# Minibinder candidates for the Pseudomonas putida tail assembly chaperone

Target: MRYFKEPETGQIFAYEDETEDSVILPQLVLLTQAEVDDLLSKKHRDEQMGREAVWVAAEMAVVADQLLMHEDGDDMAVTTPEAWKDYRKALRRWVEGAEFFPNQEHRPVRPV

Starting binder: SRRERAREKVRKARKILRREFSGMPLEYLFAIDDGLDAYEALLVNGPRARRAYERVLASMEEEVREAFLAAIRRVQ

The two are predicted to dock like this:
């Protein structure tokens, strides 16, 4: 894969390596290997952060259900309201900039 | 192993799709890569991964989805 940038728009186009140069529009500027590596690393990191955001949203729903069960005196509730509130605080802080984020091994852990 | 067979199918499909979308906006290749990751998960994990895979397919533009599915059929 070779990656080219259209200077006026910033749009990036990808060509198979066997593509003849005569087919590639002459205004396109070939990215350096350093620029390609940076582009792909940024995509990978964005994907990691997106997975964590989706996971946090799902866990927030679990916390909300548990806190409502506690409020209702439902015997399906586990642990304590305080433990779920502490977990919710940890989930809110599981964002870019947090220590070890987005490493899944260091995700906040549900209260037991 | 099932993981090795899944990786081989994904590698073949990626080659087909990269050739088909050569010269297109980079976002099309990213959508293809997302689809291939979901397809690999389907091959490894089976029915538990089907809903997530179908969700990724539904998020693709029609042209991308059609080419993706054609490539998957060729490597099954």
């Amino acid at each position: 894969m070779r990656y080219f940038k259209e200077p006026e728009t910033g749009q990036i186009f990808a060509y198979e390596d066997e593509t003849e140069d005569s087919v590639i529009l002459p205004q396109l500027v070939l990215l350096t290997q350093a620029e390609v590596d940076d582009l792909l690393s940024k995509k990978h990191r964005d994907e990691q952060m997106g997975r964590e955001a989706v996971w946090v949203a799902a866990e927030m729903a679990v916390v909300a259900d548990q806190l409502l069960m506690h409020e209702d005196g439902d015997d399906m509730a586990v642990t304590t309201p305080e433990a779920w509130k502490d977990y919710r605080k940890a989930l809110r802080r599981w964002v870019e900039g947090a220590e070890f984020f987005p490493n899944q091994e260091h995700r906040p852990v549900r209260p037991v | 192993s099932r993981r090795e067979r899944a990786r081989e199918k994904v590698r073949k499909a990626r080659k087909i799709l990269r050739r088909e979308f050569s010269g297109m906006p980079l976002e099309y290749l990213f959508a293809i890569d997302d689809g291939l990751d979901a397809y690999e998960a389907l091959l490894v994990n089976g029915p538990r991964a089907r809903r997530a895979y179908e969700r990724v397919l539904a998020s693709m533009e029609e042209e991308v989805r059609e080419a993706f599915l054609a490539a998957i059929r060729r490597v099954q």

Nothing was tested at the bench, so all structures and effects on binding are computed predictions.

## The binder's loop and flanking helices

The first candidate changed binder serine 22 to tryptophan and phenylalanine 30 to tryptophan. Ser22, in the loop, had hydrogen-bonded to target Thr19 and the Glu16 backbone, while Phe30, in helix 2, lay against target Leu40 and Lys43. Relative to the parent sequence, this candidate was predicted to bind worse. It could not be placed reliably, and either bulky ring may have crowded the interface.

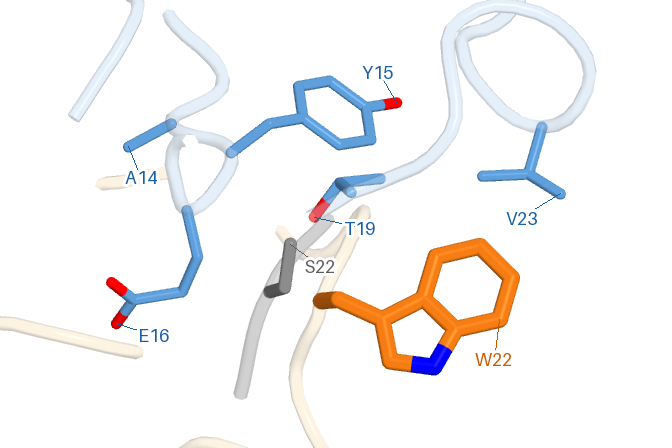
Serine 22 to tryptophan near target Glu16 and Thr19, with the old side chain gray, the new orange and target residues blue. Here and below, any dashes link polar atoms that lie close in one sampled model; some don't hold up in repeat predictions, and the text doesn't count them.

Arginine 18 to leucine, in helix 1, was tried with leucine 29 to asparagine, in helix 2. Arg18 had touched target Met1 and Glu16, and Leu29 target Met1 and Ala14. Modelled binding held steady, and the parent sequence stayed. Leu18 kept only Met1 and Asn29 merely grazed its partners, suggesting that the lost packing mattered little.

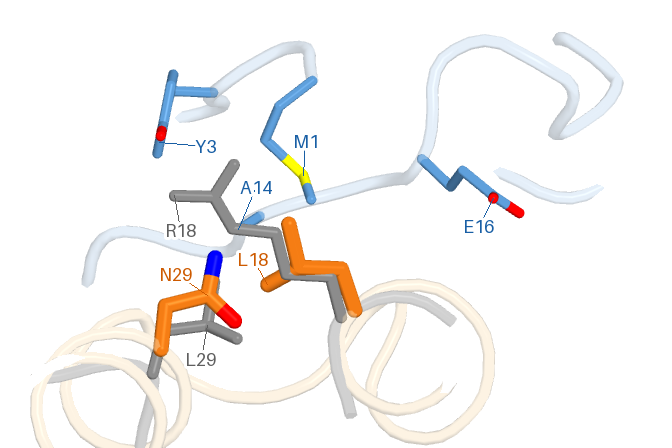
Arginine 18 to leucine and leucine 29 to asparagine beside target Met1, Ala14 and Glu16.

Serine 22 to phenylalanine and phenylalanine 30 to aspartate revisited the hydrogen bonds to target Glu16 and Thr19 and the packing against Leu40 and Lys43. The sequence containing them was predicted to bind much more loosely, with no dependable pose. Phenylalanine lacks serine's hydroxyl, and aspartate would cover a leucine poorly.

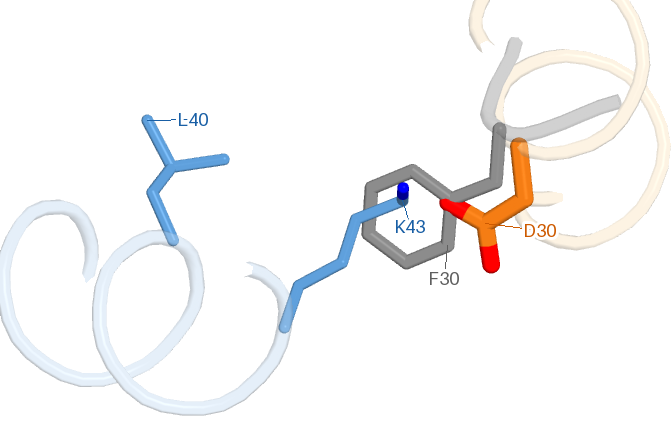
Phenylalanine 30 to aspartate, overlaid on the parent pose, near target Leu40 and Lys43.

Phenylalanine 21 to valine and proline 25 to tryptophan were scored together. Phe21 had brushed target Ala14, and Pro25 had rested on target Phe13. The predicted verdict was a loss. The pose became uncertain, perhaps because proline had stiffened the loop.

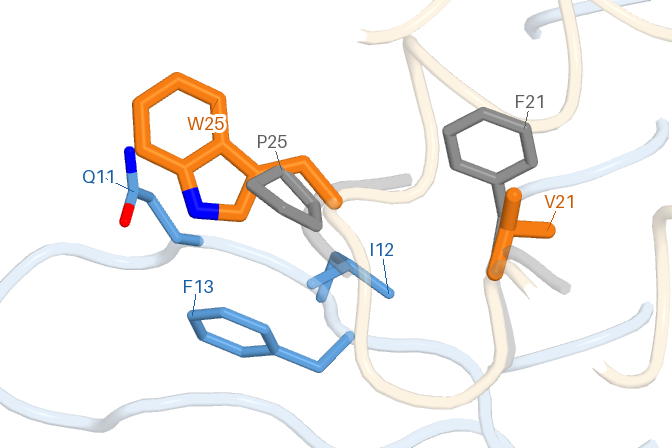
Phenylalanine 21 to valine and proline 25 to tryptophan, with target Gln11, Ile12 and Phe13.

Next came glycine 23 to serine, methionine 24 to isoleucine and leucine 29 to valine. Both loop residues had made backbone hydrogen bonds with target Ala14, in a strand, which Leu29 also touched. Against the parent sequence, computed binding was worse, and no clear pose emerged. Glycine may have allowed a backbone shape that other residues resist.

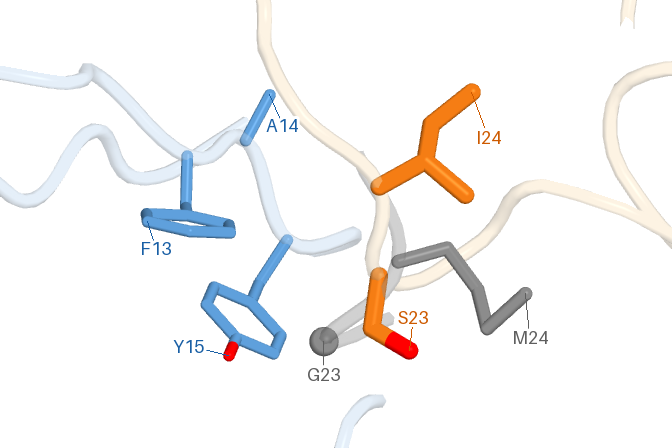
Glycine 23 to serine and methionine 24 to isoleucine along target Phe13, Ala14 and Tyr15.

## Helix 2 and the target's charged residues

Leucine 29 to asparagine was tried with aspartate 34 to alanine. Leu29 had met target Met1 and Ala14, while Asp34 had formed a salt bridge with target Lys43 but sat near the like-charged Glu47. Predicted binding stayed about level, and neither substitution was kept. Asn29 made only faint contact and Ala34 none that lasted. Binder Asp33 took over the salt bridge and binder Asp37 now neighbored Glu47, so the charge balance may have changed little.

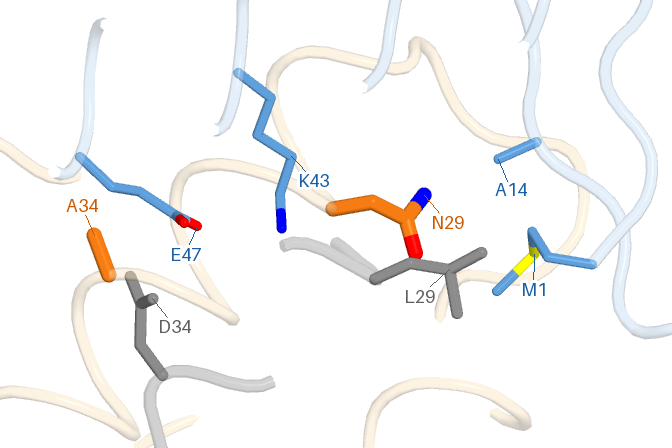
Leucine 29 to asparagine and aspartate 34 to alanine, with target Met1, Ala14, Lys43 and Glu47.

Glycine 23 to glutamate, phenylalanine 30 to leucine and aspartate 34 to glycine altered residues touching target Ala14, Leu40 and Lys43. This sequence was expected to bind far more loosely and had no trustworthy pose. A constrained loop, a missing ring or a helix loosened by glycine could each have contributed.

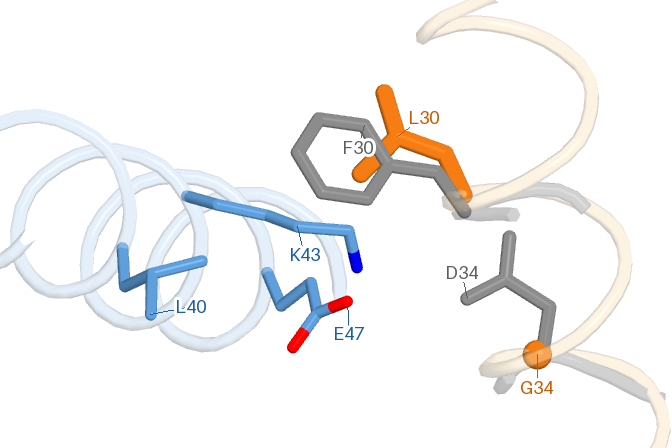
Phenylalanine 30 to leucine and aspartate 34 to glycine, overlaid on the parent pose, near target Leu40, Lys43 and Glu47.

## Along the target's strand and Glu16

Arginine 18 to tyrosine and glycine 23 to leucine were scored at positions facing target Met1 and Glu16, and Ala14, respectively. The computed verdict was a loss, with the placement unresolved. Position 18 had tolerated leucine, making the missing glycine the likelier cause.

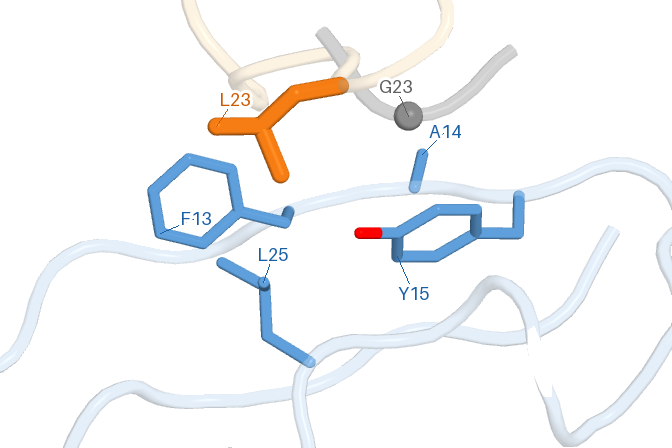
Glycine 23 to leucine near target Phe13, Ala14 and Tyr15.

Another candidate combined arginine 18 to lysine, arginine 19 to glutamine and phenylalanine 30 to tyrosine. Both arginines had reached target Glu16, Arg19 only lightly, and Phe30 had covered target Leu40 and Lys43. Compared with the parent sequence, it was expected to bind worse. No firm pose was found, though tyrosine's hydroxyl might suit the nonpolar patch poorly.

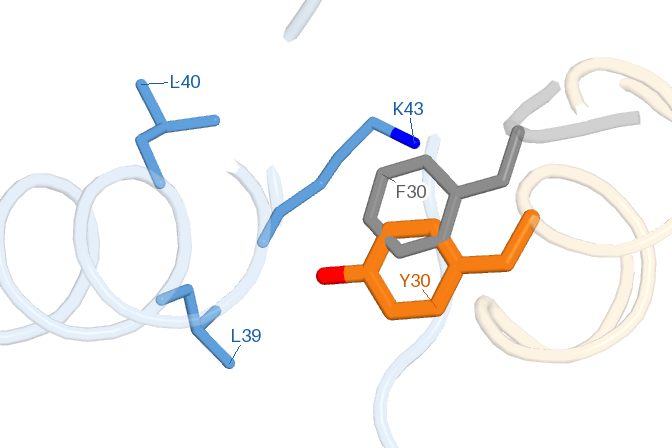
Phenylalanine 30 to tyrosine beside target Leu39, Leu40 and Lys43.

Arginine 19 to tyrosine and phenylalanine 21 to valine were tried in helix 1, where the old residues had only skimmed target Glu16 and Ala14. Modelled binding dropped and the pose was uncertain. Such light contacts did not explain the result.

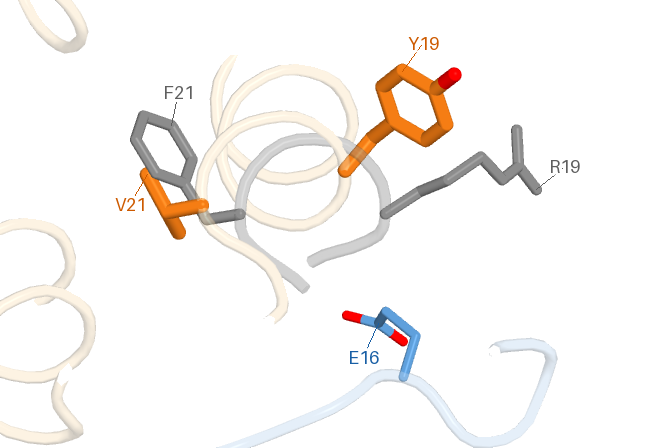
Arginine 19 to tyrosine and phenylalanine 21 to valine, with target Glu16.

Glycine 23 to valine and methionine 24 to isoleucine replaced both backbone partners of target Ala14. The resulting sequence was predicted to bind more loosely, without a settled pose. Side chains branching so close to the backbone may have distorted the loop.

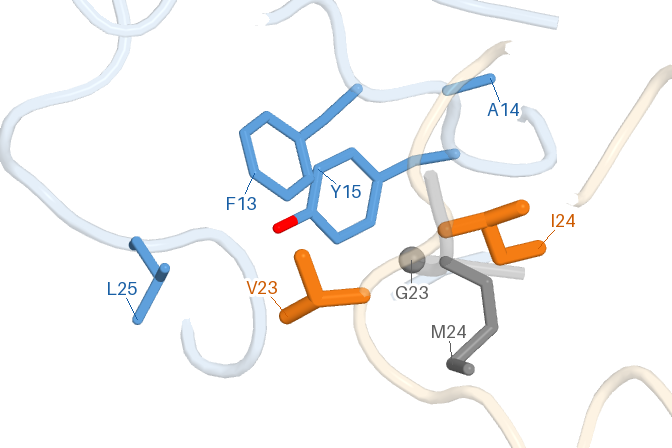
Glycine 23 to valine and methionine 24 to isoleucine beside target Phe13, Ala14 and Tyr15.

## The loop and helix 2

Glutamate 27 to asparagine was scored with phenylalanine 30 to tyrosine. Glu27 had hydrogen-bonded to target Gln11, and Phe30 had contacted target Leu40 and Lys43. The modelled verdict was a loss, with no reliable placement. Asparagine may have been too short to reach Gln11, although the tyrosine was also suspect.

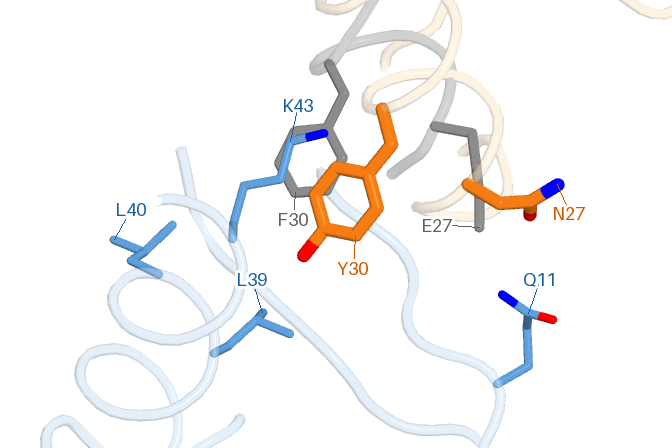
Glutamate 27 to asparagine and phenylalanine 30 to tyrosine, with target Gln11, Leu40 and Lys43.

Proline 25 to threonine, leucine 26 to asparagine and leucine 29 to phenylalanine followed. Pro25 had touched target Phe13, and Leu29 target Met1 and Ala14. Leu26 had nestled among target Tyr3, Ile12 and Leu39, with a backbone hydrogen bond to Ile12. Relative to the parent sequence, predicted binding was far worse. The pose was unresolved, plausibly in part because polar asparagine faced a hydrophobic cluster.

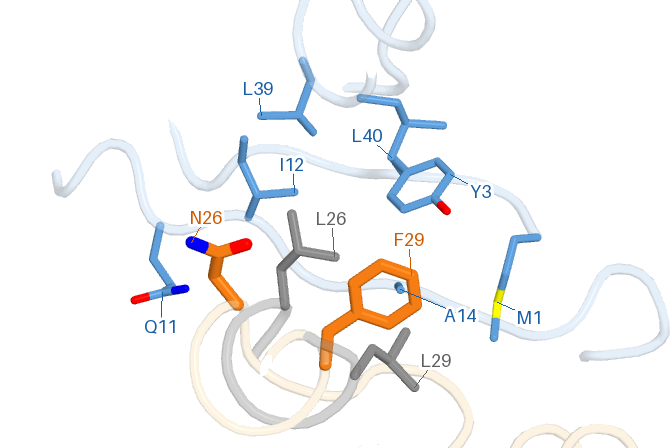
Leucine 26 to asparagine and leucine 29 to phenylalanine, overlaid on the parent pose, near target Met1, Tyr3, Ile12 and Leu39.

Serine 22 to alanine and leucine 29 to methionine were tried where the old residues had met target Glu16 and Thr19, and Met1 and Ala14, respectively. Predicted binding fell, with no convincing pose. Since position 29 had accepted asparagine, the lost serine hydroxyl seemed the likelier cause.

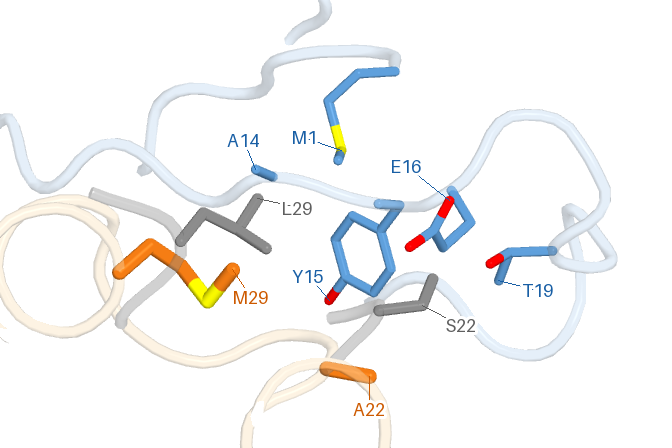
Serine 22 to alanine and leucine 29 to methionine near target Met1, Ala14, Glu16 and Thr19.

Methionine 24 to glutamine was paired with leucine 26 to valine. Their backbones had bonded to target Ala14 and Ile12, and Leu26 had packed against target Tyr3, Ile12 and Leu39. The sequence containing both was predicted to bind much more tightly and became the parent sequence. The backbone bonds survived, and Val26 kept Tyr3 and Ile12 while ceding Leu39 to binder Phe30. The smaller, still hydrophobic valine may have let the helix seat better, though glutamine's share could not be separated.

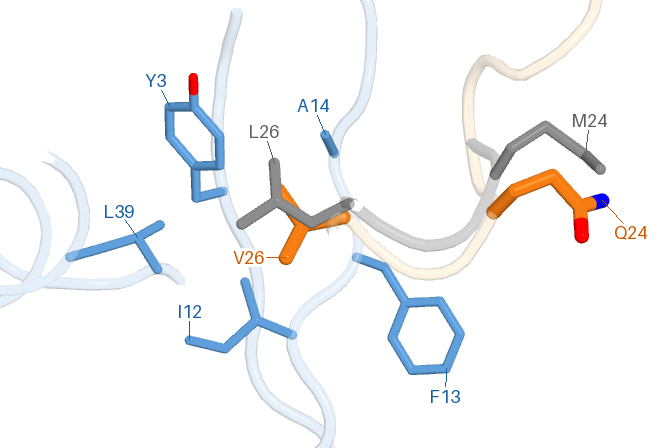
Methionine 24 to glutamine and leucine 26 to valine, with target Tyr3, Ile12, Ala14 and Leu39.

Arginine 18 to glutamine, arginine 19 to lysine and aspartate 34 to phenylalanine were scored on that parent. Arg18 had touched target Met1 and Glu16, Arg19 had grazed Glu16, and Asp34 lay near target Glu47. The predicted verdict was a large gain, and all three were kept. Gln18 retained Met1, Lys19 packed against Glu16, and Phe34 lay across target Glu47, Gly50 and Arg51. Binder Arg55 also reached target Ala57. Trading charge repulsion for a ring over the open surface at Gly50 plausibly helped, but no substitution was isolated.

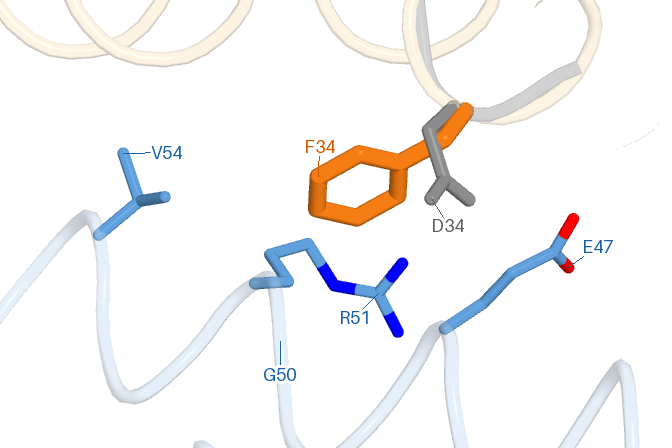
Aspartate 34 to phenylalanine, with the old binder overlaid on the new pose, near target Glu47, Gly50 and Arg51.

## The whole interface

That candidate was the best overall, with a confident pose and much stronger predicted binding than the starting design.

Final binder: SRRERAREKVRKARKILQKEFSGQPVEYLFAIDFGLDAYEALLVNGPRARRAYERVLASMEEEVREAFLAAIRRVQ

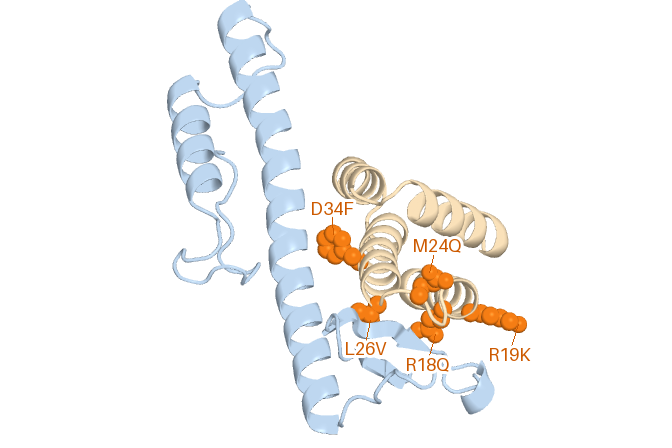
The final complex, with the target pale blue, the binder pale orange and side chains differing from the start as orange spheres.

The predictions favored backbone pairing from binder positions 23, 24 and 26 to target Ala14 and Ile12, supported by Ser22's hydroxyl at target Glu16, Pro25 on target Phe13 and Glu27 at target Gln11. They favored a compact hydrophobic residue at 26, phenylalanine at 30 against target Leu39, Leu40 and Lys43, an acid at 33 for Lys43, and an aromatic ring at 34 over target Gly50. Glutamine suited 24, lysine suited 19, and 18 and 29 tolerated some variation.

Although substitutions always came in groups, the predictions argued against replacing binder Phe21, Ser22, Gly23, Pro25 or Phe30, and against isoleucine at 24 or a polar side chain at 26.